The starting design is a 119-residue nanobody (VHH) modelled against an Ig-like C2-type domain of human IgLON family member 5. All structures and effects on binding described here are computed predictions, not laboratory measurements.

Target sequence: PARIVNISSPVTVNEGGNVNLLCLAVGRPEPTVTWRQLRDGFTSEGEILEISDIQRGQAGEYECVTHNGVNSAPDSRRVLVTVNYP

Starting nanobody: QVQLAETGGGLVQPGGARTLSCAASESLLNVIFMGWYRQAPGKPRELVAEIYSDGNLRYGDSLKGRFTISRDNAANTVNLQMNNLAPEDTALYYCNAMYFEGRRHKNYWGQGTQVTVSS

Folding the sequences together gives this model.
């Protein structure tokens, strides 16, 4: 079953900055990885989520969800993104 | 292509209760998570409740234990029981599901069902 083996630490960034979140998973078959913003349900497929020119509304918990189709629960972990603004 | 159909919306008085239902056009056996978001006018969309394939539940922080989500795999539905409704619960409630299909994550949204709480 899919298992997360590396994930970004919590991030603090100023508004207008850039954020890259990484989530690496292993398993057989090779797992599929999706990032989601928990607050509003936005999703982005892939191990890397890139956010350019981040706005205060994009702060919050992001979740890496991974699954490889094996009869088991998906593995998931959350990362907090904090956006500073004046 | 999965279709999600919400039912159960409508007008309700403060303190009342309502159950929302979301019917999926495909089996829930391939669902990674399924649940509900809501959006009030002029506000960002927010998580209400969701249930993962392993049965784990997540609720939005603002609900104060008033809402309960459940899944019926035989009926391909996810239901949201809402109790002690207040005007701040007025919103368009969307069903959301992520499926594992063809080794891809596929994210689907319903059209929404309106819940209006007014005295």
């Amino acid at each position: 079953p899919a298992r997360i083996v590396n994930i970004s630490s919590p991030v603090t960034v100023n508004e207008g900055g850039n954020v890259n979140l990484l989530c690496l998973a292993v398993g057989r078959p090779e797992p599929t990885v999706t990032w989601r913003q928990l607050r509003d349900g936005f999703t982005s497929e892939g191990e890397i989520l890139e956010i350019s020119d981040i706005q205060r509304g994009q702060a919050g918990e992001y979740e890496c969800v991974t699954h490889n189709g094996v009869n088991s629960a998906p593995d998931s972990r959350r990362v907090l993104v904090t956006v500073n603004y004046p | 292509q999965v279709q999600l159909a919400e039912t159960g919306g409508g007008l309700v008085q403060p303190g009342g209760a309502r159950t929302l239902s979301c019917a999926a056009s495909e089996s829930l056996l391939n669902v990674i998570f399924m649940g509900w978001y809501r959006q009030a006018p002029g506000k960002p969309r927010e998580l209400v409740a969701e249930i993962y394939s392993d049965g784990n539940l997540r609720y939005g922080d603002s609900l104060k234990g008033r809402f309960t989500i459940s899944r019926d795999n035989a009926a391909n539905t996810v239901n949201l029981q809402m109790n002690n409704l207040a005007p701040e619960d007025t919103a368009l409630y969307y069903c959301n599901a992520m499926y594992f299909e063809g080794r891809r994550h596929k994210n689907y949204w319903g059209q929404g069902t309106q819940v209006t709480v007014s005295s």

Residues are numbered sequentially along each chain, not by an antibody scheme. The nanobody lies across the target's strands and adjoining loops, using all three CDRs and part of its framework. Target Arg36 is surrounded by binder Phe33, Tyr37, Glu50 and Tyr52. The binder's CDR3 reaches target Thr32 to Thr34 and His67 to Gly69, while its framework meets the target loop around Arg39 and Asp40. Each trial edits the binder and is compared with the parent sequence, meaning the best design up to that point.

Is the Phe100Tyr/Arg103Pro/Asn107Phe variant predicted to bind the target more strongly? No, it appears to bind far more weakly. In the parent's CDR3, Phe100 rests against target His67, Asn68 and Gly69, Arg103 hydrogen bonds to target Glu30 and Thr32, and Asn107 only grazes the target. The variant has no reliable placement. Proline lacks a backbone NH and restricts loop shape, so it could be the cause, but the three edits cannot be separated.

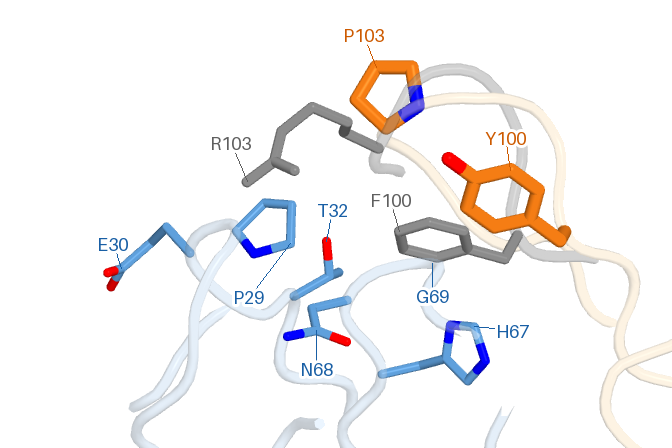
Phe100Tyr and Arg103Pro near target Glu30, Thr32 and His67 to Gly69, with old side chains in gray, new ones in orange and target residues in blue. Each close-up shows one of several predicted models, with close polar atoms joined by dashes; the text goes by what most predictions agree on, which may be fewer bonds.

Does predicted binding rise after Tyr52Trp? Yes, it rises sharply. Tyr52 in CDR2 hydrogen bonds to target Arg36 and Glu63. Tryptophan gives up those bonds but spreads over target Glu63, Val65, Pro74 and Ser76, and binder Arg58 and Asn107 gain hydrogen bonds to target Ser76 and the Gly41 backbone, respectively. Covering this partly nonpolar patch with a broad ring seems to be worth more than the lost bonds. The variant becomes the parent sequence.

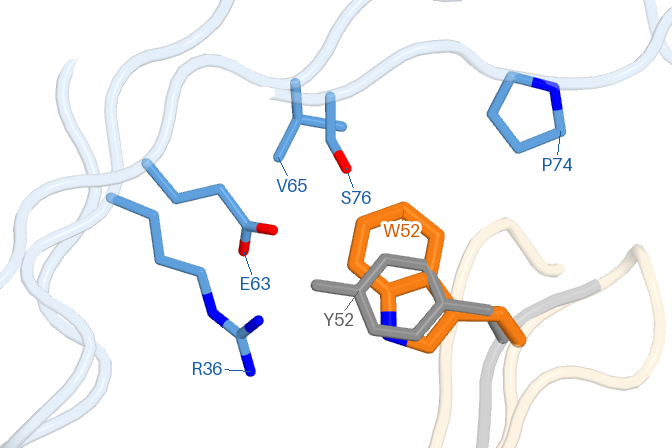
Tyr52Trp with target Arg36, Glu63, Val65, Pro74 and Ser76.

How would you describe the predicted impact of Trp52Ala on binding? Strongly negative, most likely. Alanine makes no lasting contact with the patch that tryptophan covers, and binder Tyr37 loses its hydrogen bonds to target Arg36 and the Leu38 backbone. A large ring here may both bury surface and steady the neighbouring contacts, so Trp52 stays.

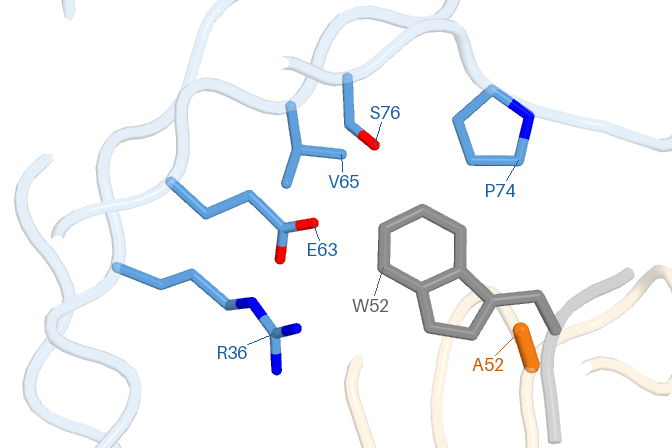
Trp52Ala with target Arg36, Glu63, Val65, Pro74 and Ser76.

Would the Phe33Asp variant be expected to bind better or worse than the parent sequence? Far worse. Phe33 in CDR1 lies against target Arg36 and Val65, and with aspartate the complex cannot be modelled with confidence. An acid beside an arginine looks attractive, but binder Glu50 already forms a salt bridge with target Arg36. Position 33 probably serves better as a flat surface against the arginine and valine.

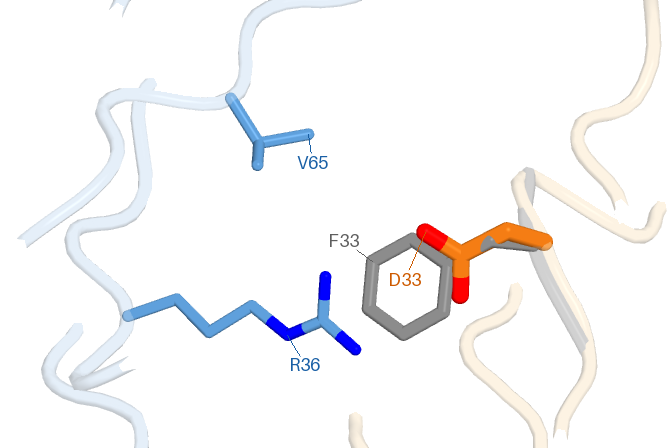
Phe33Asp, laid onto the parent's pose, with target Arg36 and Val65.

Is it true that the Phe100Gln variant is predicted to bind more poorly than the parent sequence? No, binding is comparable. Glutamine gives up the ring's contacts with target Asn68 and Gly69, but stays against target His67 and hydrogen bonds to it. Elsewhere in CDR3, Met98 and His105 gain contacts while Arg103 loses a hydrogen bond. The gains and losses seem to cancel, and the parent keeps Phe100.

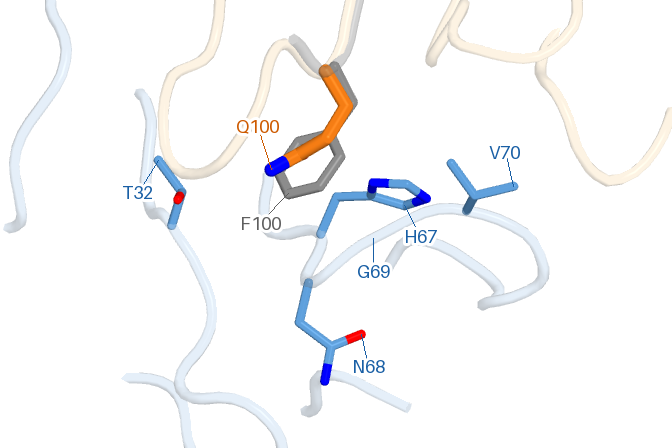
Phe100Gln with target Thr32, His67, Asn68, Gly69 and Val70.

Which direction does the predicted affinity move with Phe33Met/Glu50Asp/Arg58Asn? Steeply downward. Met33 and the shorter Asp50 hold no steady contact, so target Arg36 loses both an aromatic neighbour and a salt bridge. In CDR2, Arg58 offers a salt bridge to target Glu63 and a hydrogen bond to target Ser76, whereas Asn58 only brushes target Arg39. The binder also shifts its position. Any of these losses could contribute.

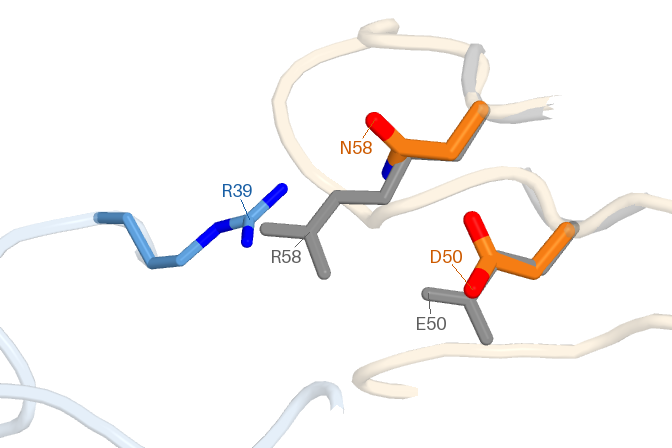
Arg58Asn and Glu50Asp near target Arg39, with the old binder laid onto the new pose.

Is the Trp52Tyr/His105Gln/Asn107Ser variant predicted to bind more strongly? No, it appears far weaker, and no dependable pose emerges. The parent's His105 in CDR3 touches target Thr32, Val33, Thr34, Val65 and Thr66, and its Asn107 hydrogen bonds to target Thr43 and the Gly41 backbone. Returning to Tyr52 undoes an earlier gain and probably accounts for part of the drop, but the share of each edit is unknown.

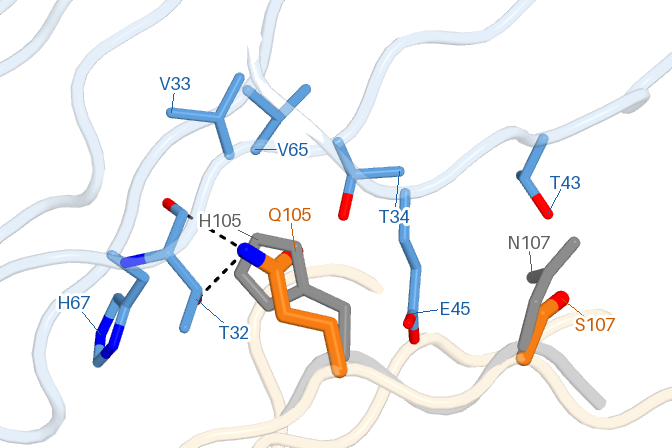
His105Gln and Asn107Ser with target Thr32 to Thr34, Thr43, Glu45, Val65 and His67.

Does predicted binding rise after Ile32Asp/Phe33Ile/Ser53Asn? No, it falls a long way. Ile32 in CDR1 nestles against target His67 and Pro74, while Asp32 finds no stable partner. Ile33 scarcely reaches target Arg36, and Asn53 in CDR2 is as marginal as the serine it replaces. The loss of nonpolar packing in CDR1 is a plausible cause, though no edit is isolated.

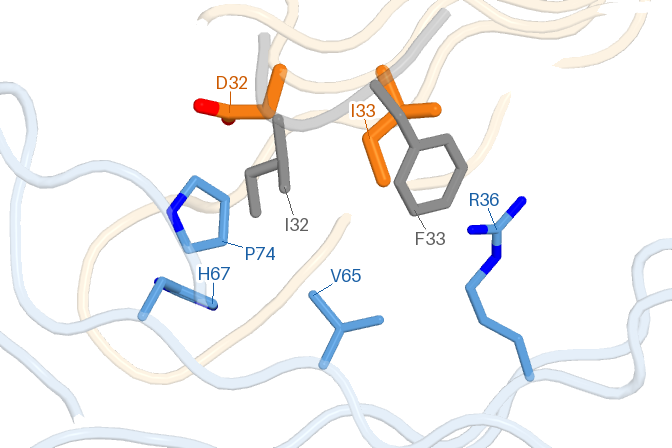
Ile32Asp and Phe33Ile with target Arg36, Val65, His67 and Pro74.

How would you describe the predicted impact of Ile32Arg? Very negative, most likely. Replacing the isoleucine that touches target His67 and Pro74 is enough to leave the binding pose uncertain. These two rings probably suit a compact hydrocarbon side chain better than a long, charged one that needs water or a partner.

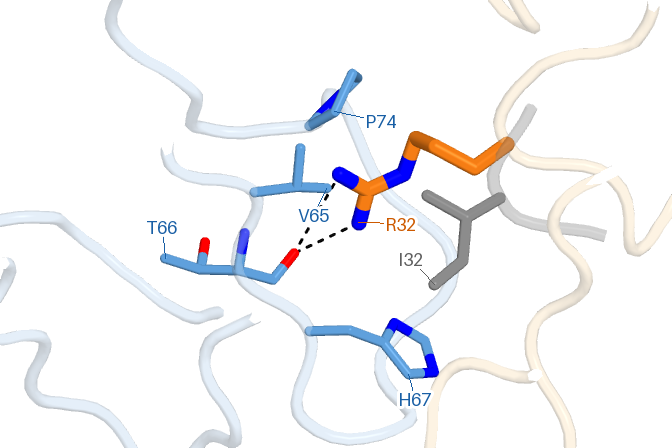
Ile32Arg with target Val65, Thr66, His67 and Pro74.

Would the Phe33Tyr variant be expected to bind better or worse than the parent sequence? Better. Tyrosine lies against target Arg36 and Val65 just as phenylalanine does, and no new hydrogen bond appears, so the contacts do not explain the gain. The edit keeps the aromatic ring and is carried forward into the parent sequence.

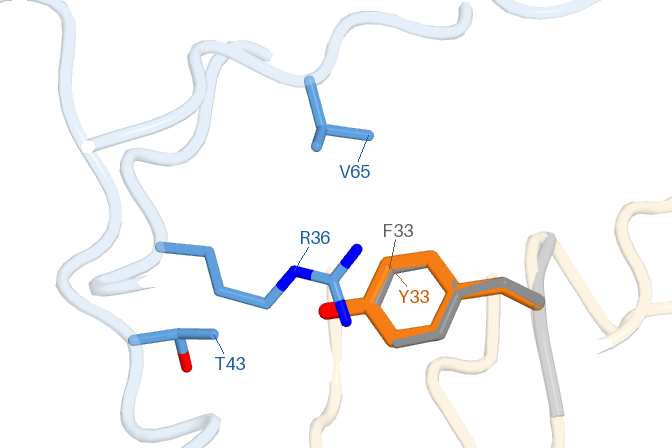
Phe33Tyr with target Arg36, Thr43 and Val65.

Is it true that the Ile32Glu variant is predicted to bind more poorly than the parent sequence? Yes, much more poorly. The parent's packing against target His67 and Pro74 gives way to a complex with no trustworthy pose. Arginine and glutamate both do badly here, as does the variant containing aspartate, which suggests that the site needs nonpolar contact and gains nothing from either charge.

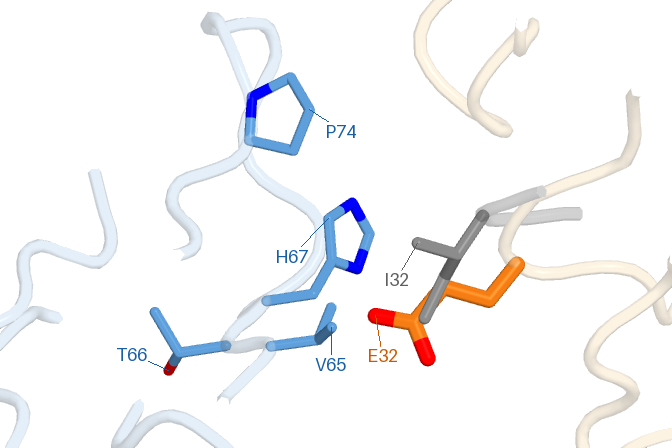
Ile32Glu with target Val65, Thr66, His67 and Pro74.

Which direction does the predicted affinity move with His105Gln? Downward, by a wide margin. His105 lies across target Thr32, Val33, Thr34 and Val65 and hydrogen bonds to Thr34. With glutamine, the binder cannot be placed reliably. In this parent, the flexible amide apparently does not stand in for the ring, and the edit is dropped.

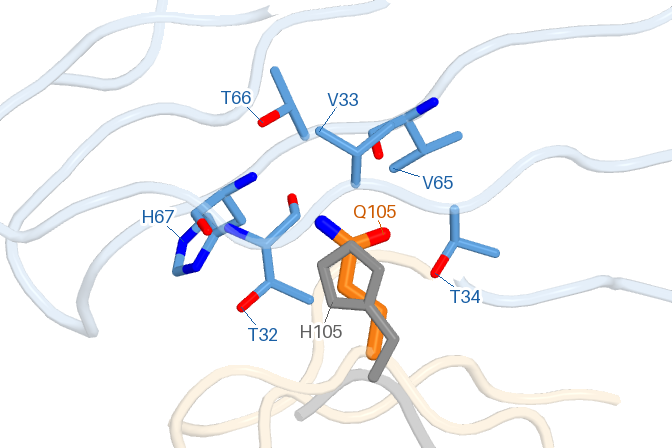
His105Gln, laid onto the parent's pose, with target Thr32 to Thr34 and Val65 to His67.

Is the Leu29Ser/Val31Ile/His105Gln variant predicted to bind more strongly? Yes, it appears to, and it becomes the parent sequence. Gln105 now hydrogen bonds to target Thr32 and Thr34 and to the backbones of target Thr32 and Val65, a good match between an amide and threonine-rich strands. Binder Ser53 gains a bond to the backbone of target Ser72, while a few contacts lapse, including that of binder Tyr33 with target Val65.

Positions 29 and 31 in CDR1 make no steady target contact before or after. Yet His105Gln alone is predicted to weaken the same parent, so one or both CDR1 edits make the difference. They may act through loop shape, but the contacts do not show how.

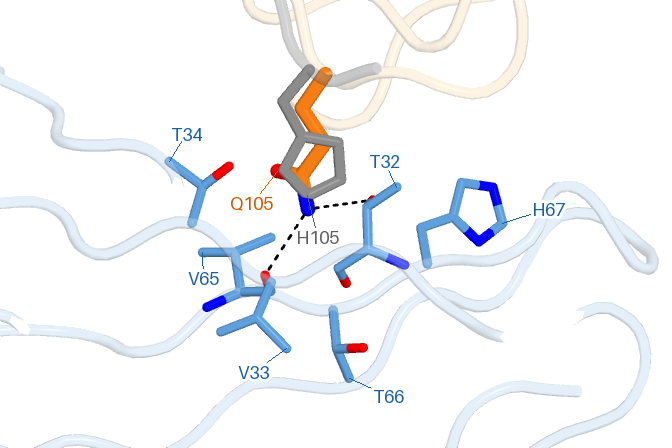
His105Gln with target Thr32 to Thr34 and Val65 to His67.

Does predicted binding rise after Ile31Val/Tyr33Phe/Trp52Tyr? No, it falls heavily, and the pose becomes unreliable. All three edits restore starting residues, removing the tyrosine beside target Arg36 and the tryptophan over target Glu63, Val65, Pro74 and Ser76. Both were gains on their own, so a loss is understandable. The role of Ile31, which has no steady target contact, remains unresolved.

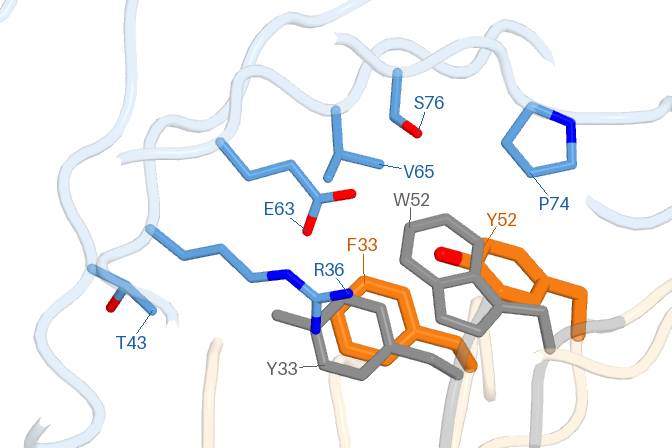
Trp52Tyr and Tyr33Phe with target Arg36, Thr43, Glu63, Val65, Pro74 and Ser76.

How would you describe the predicted impact of Tyr33Arg? Strongly negative, most likely. Tyr33 rests on target Arg36, and the arginine variant yields no convincing complex. Repulsion between like charges may contribute, but aspartate also does badly here, so loss of the aromatic ring is the simpler explanation for both.

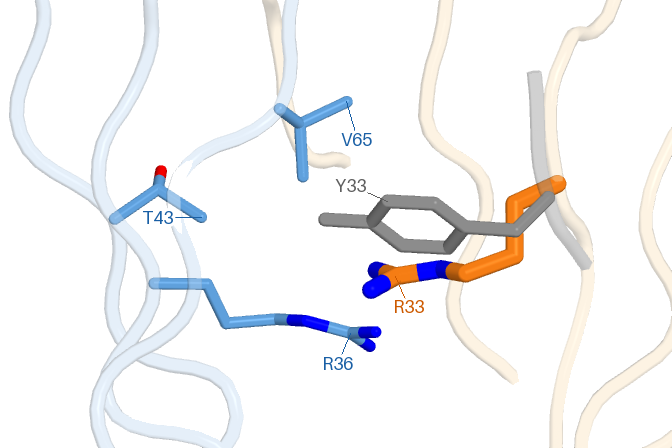
Tyr33Arg, laid onto the parent's pose, with target Arg36, Thr43 and Val65.

Would the Glu50Lys/Met98Leu/Phe100His variant be expected to bind better or worse than the parent sequence? Far worse, with no well-supported pose. In the parent, Glu50 in CDR2 pairs with target Arg36, Met98 in CDR3 touches target Thr43, and Phe100 covers target His67 to Gly69. Lysine would put a positive charge beside target Arg36, making it the main suspect despite the nearby target Glu63, but it is not tested alone.

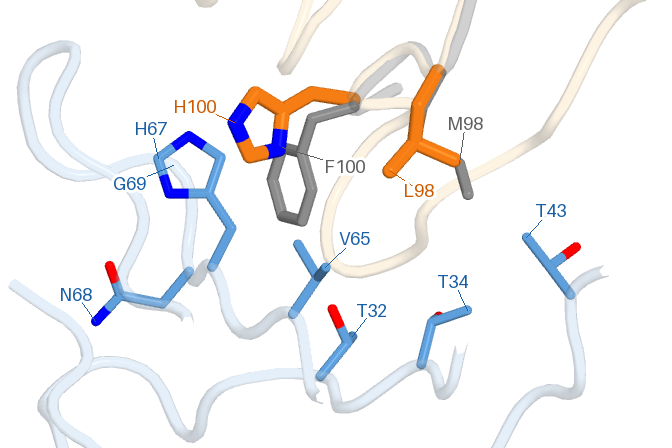
Phe100His and Met98Leu, laid onto the parent's pose, with target Thr34, Thr43, Val65 and His67 to Gly69.

The best design overall carries Leu29Ser/Val31Ile/Phe33Tyr/Tyr52Trp/His105Gln. It is predicted to bind far better than the starting nanobody, with a confidently modelled interface.

Final nanobody: QVQLAETGGGLVQPGGARTLSCAASESLSNIIYMGWYRQAPGKPRELVAEIWSDGNLRYGDSLKGRFTISRDNAANTVNLQMNNLAPEDTALYYCNAMYFEGRRQKNYWGQGTQVTVSS

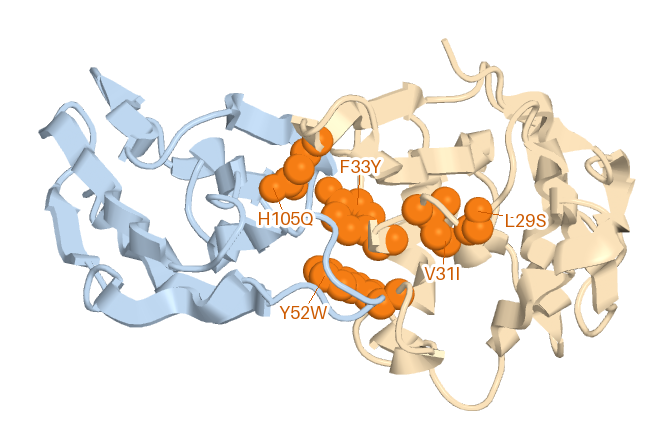
The whole final complex, with the target in pale blue, the binder in pale orange and the side chains that differ from the start as orange spheres.

Against this target, the predictions favor a broad aromatic side chain at binder position 52, with tryptophan covering target Glu63, Val65, Pro74 and Ser76. They favor another ring at 33, preferably tyrosine, against target Arg36, and a nonpolar isoleucine at 32 against target His67 and Pro74. Position 100 accepts phenylalanine or glutamine beside target His67. At 105, glutamine's hydrogen bonds around target Thr32 and Thr34 are favored only in the company of Ser29 and Ile31, and histidine is otherwise the safer choice.

The best model also keeps salt bridges from binder Glu50 to target Arg36 and from binder Arg58 to target Glu63, though these positions are only ever changed in combination with others. Its framework residues Tyr37, Arg45 and Leu47 hydrogen bond to the backbone of target Leu38 to Asp40 and are never varied. The predictions argue most clearly against placing a charge at binder position 32 or 33, shrinking the ring at 52, or introducing Gln105 by itself.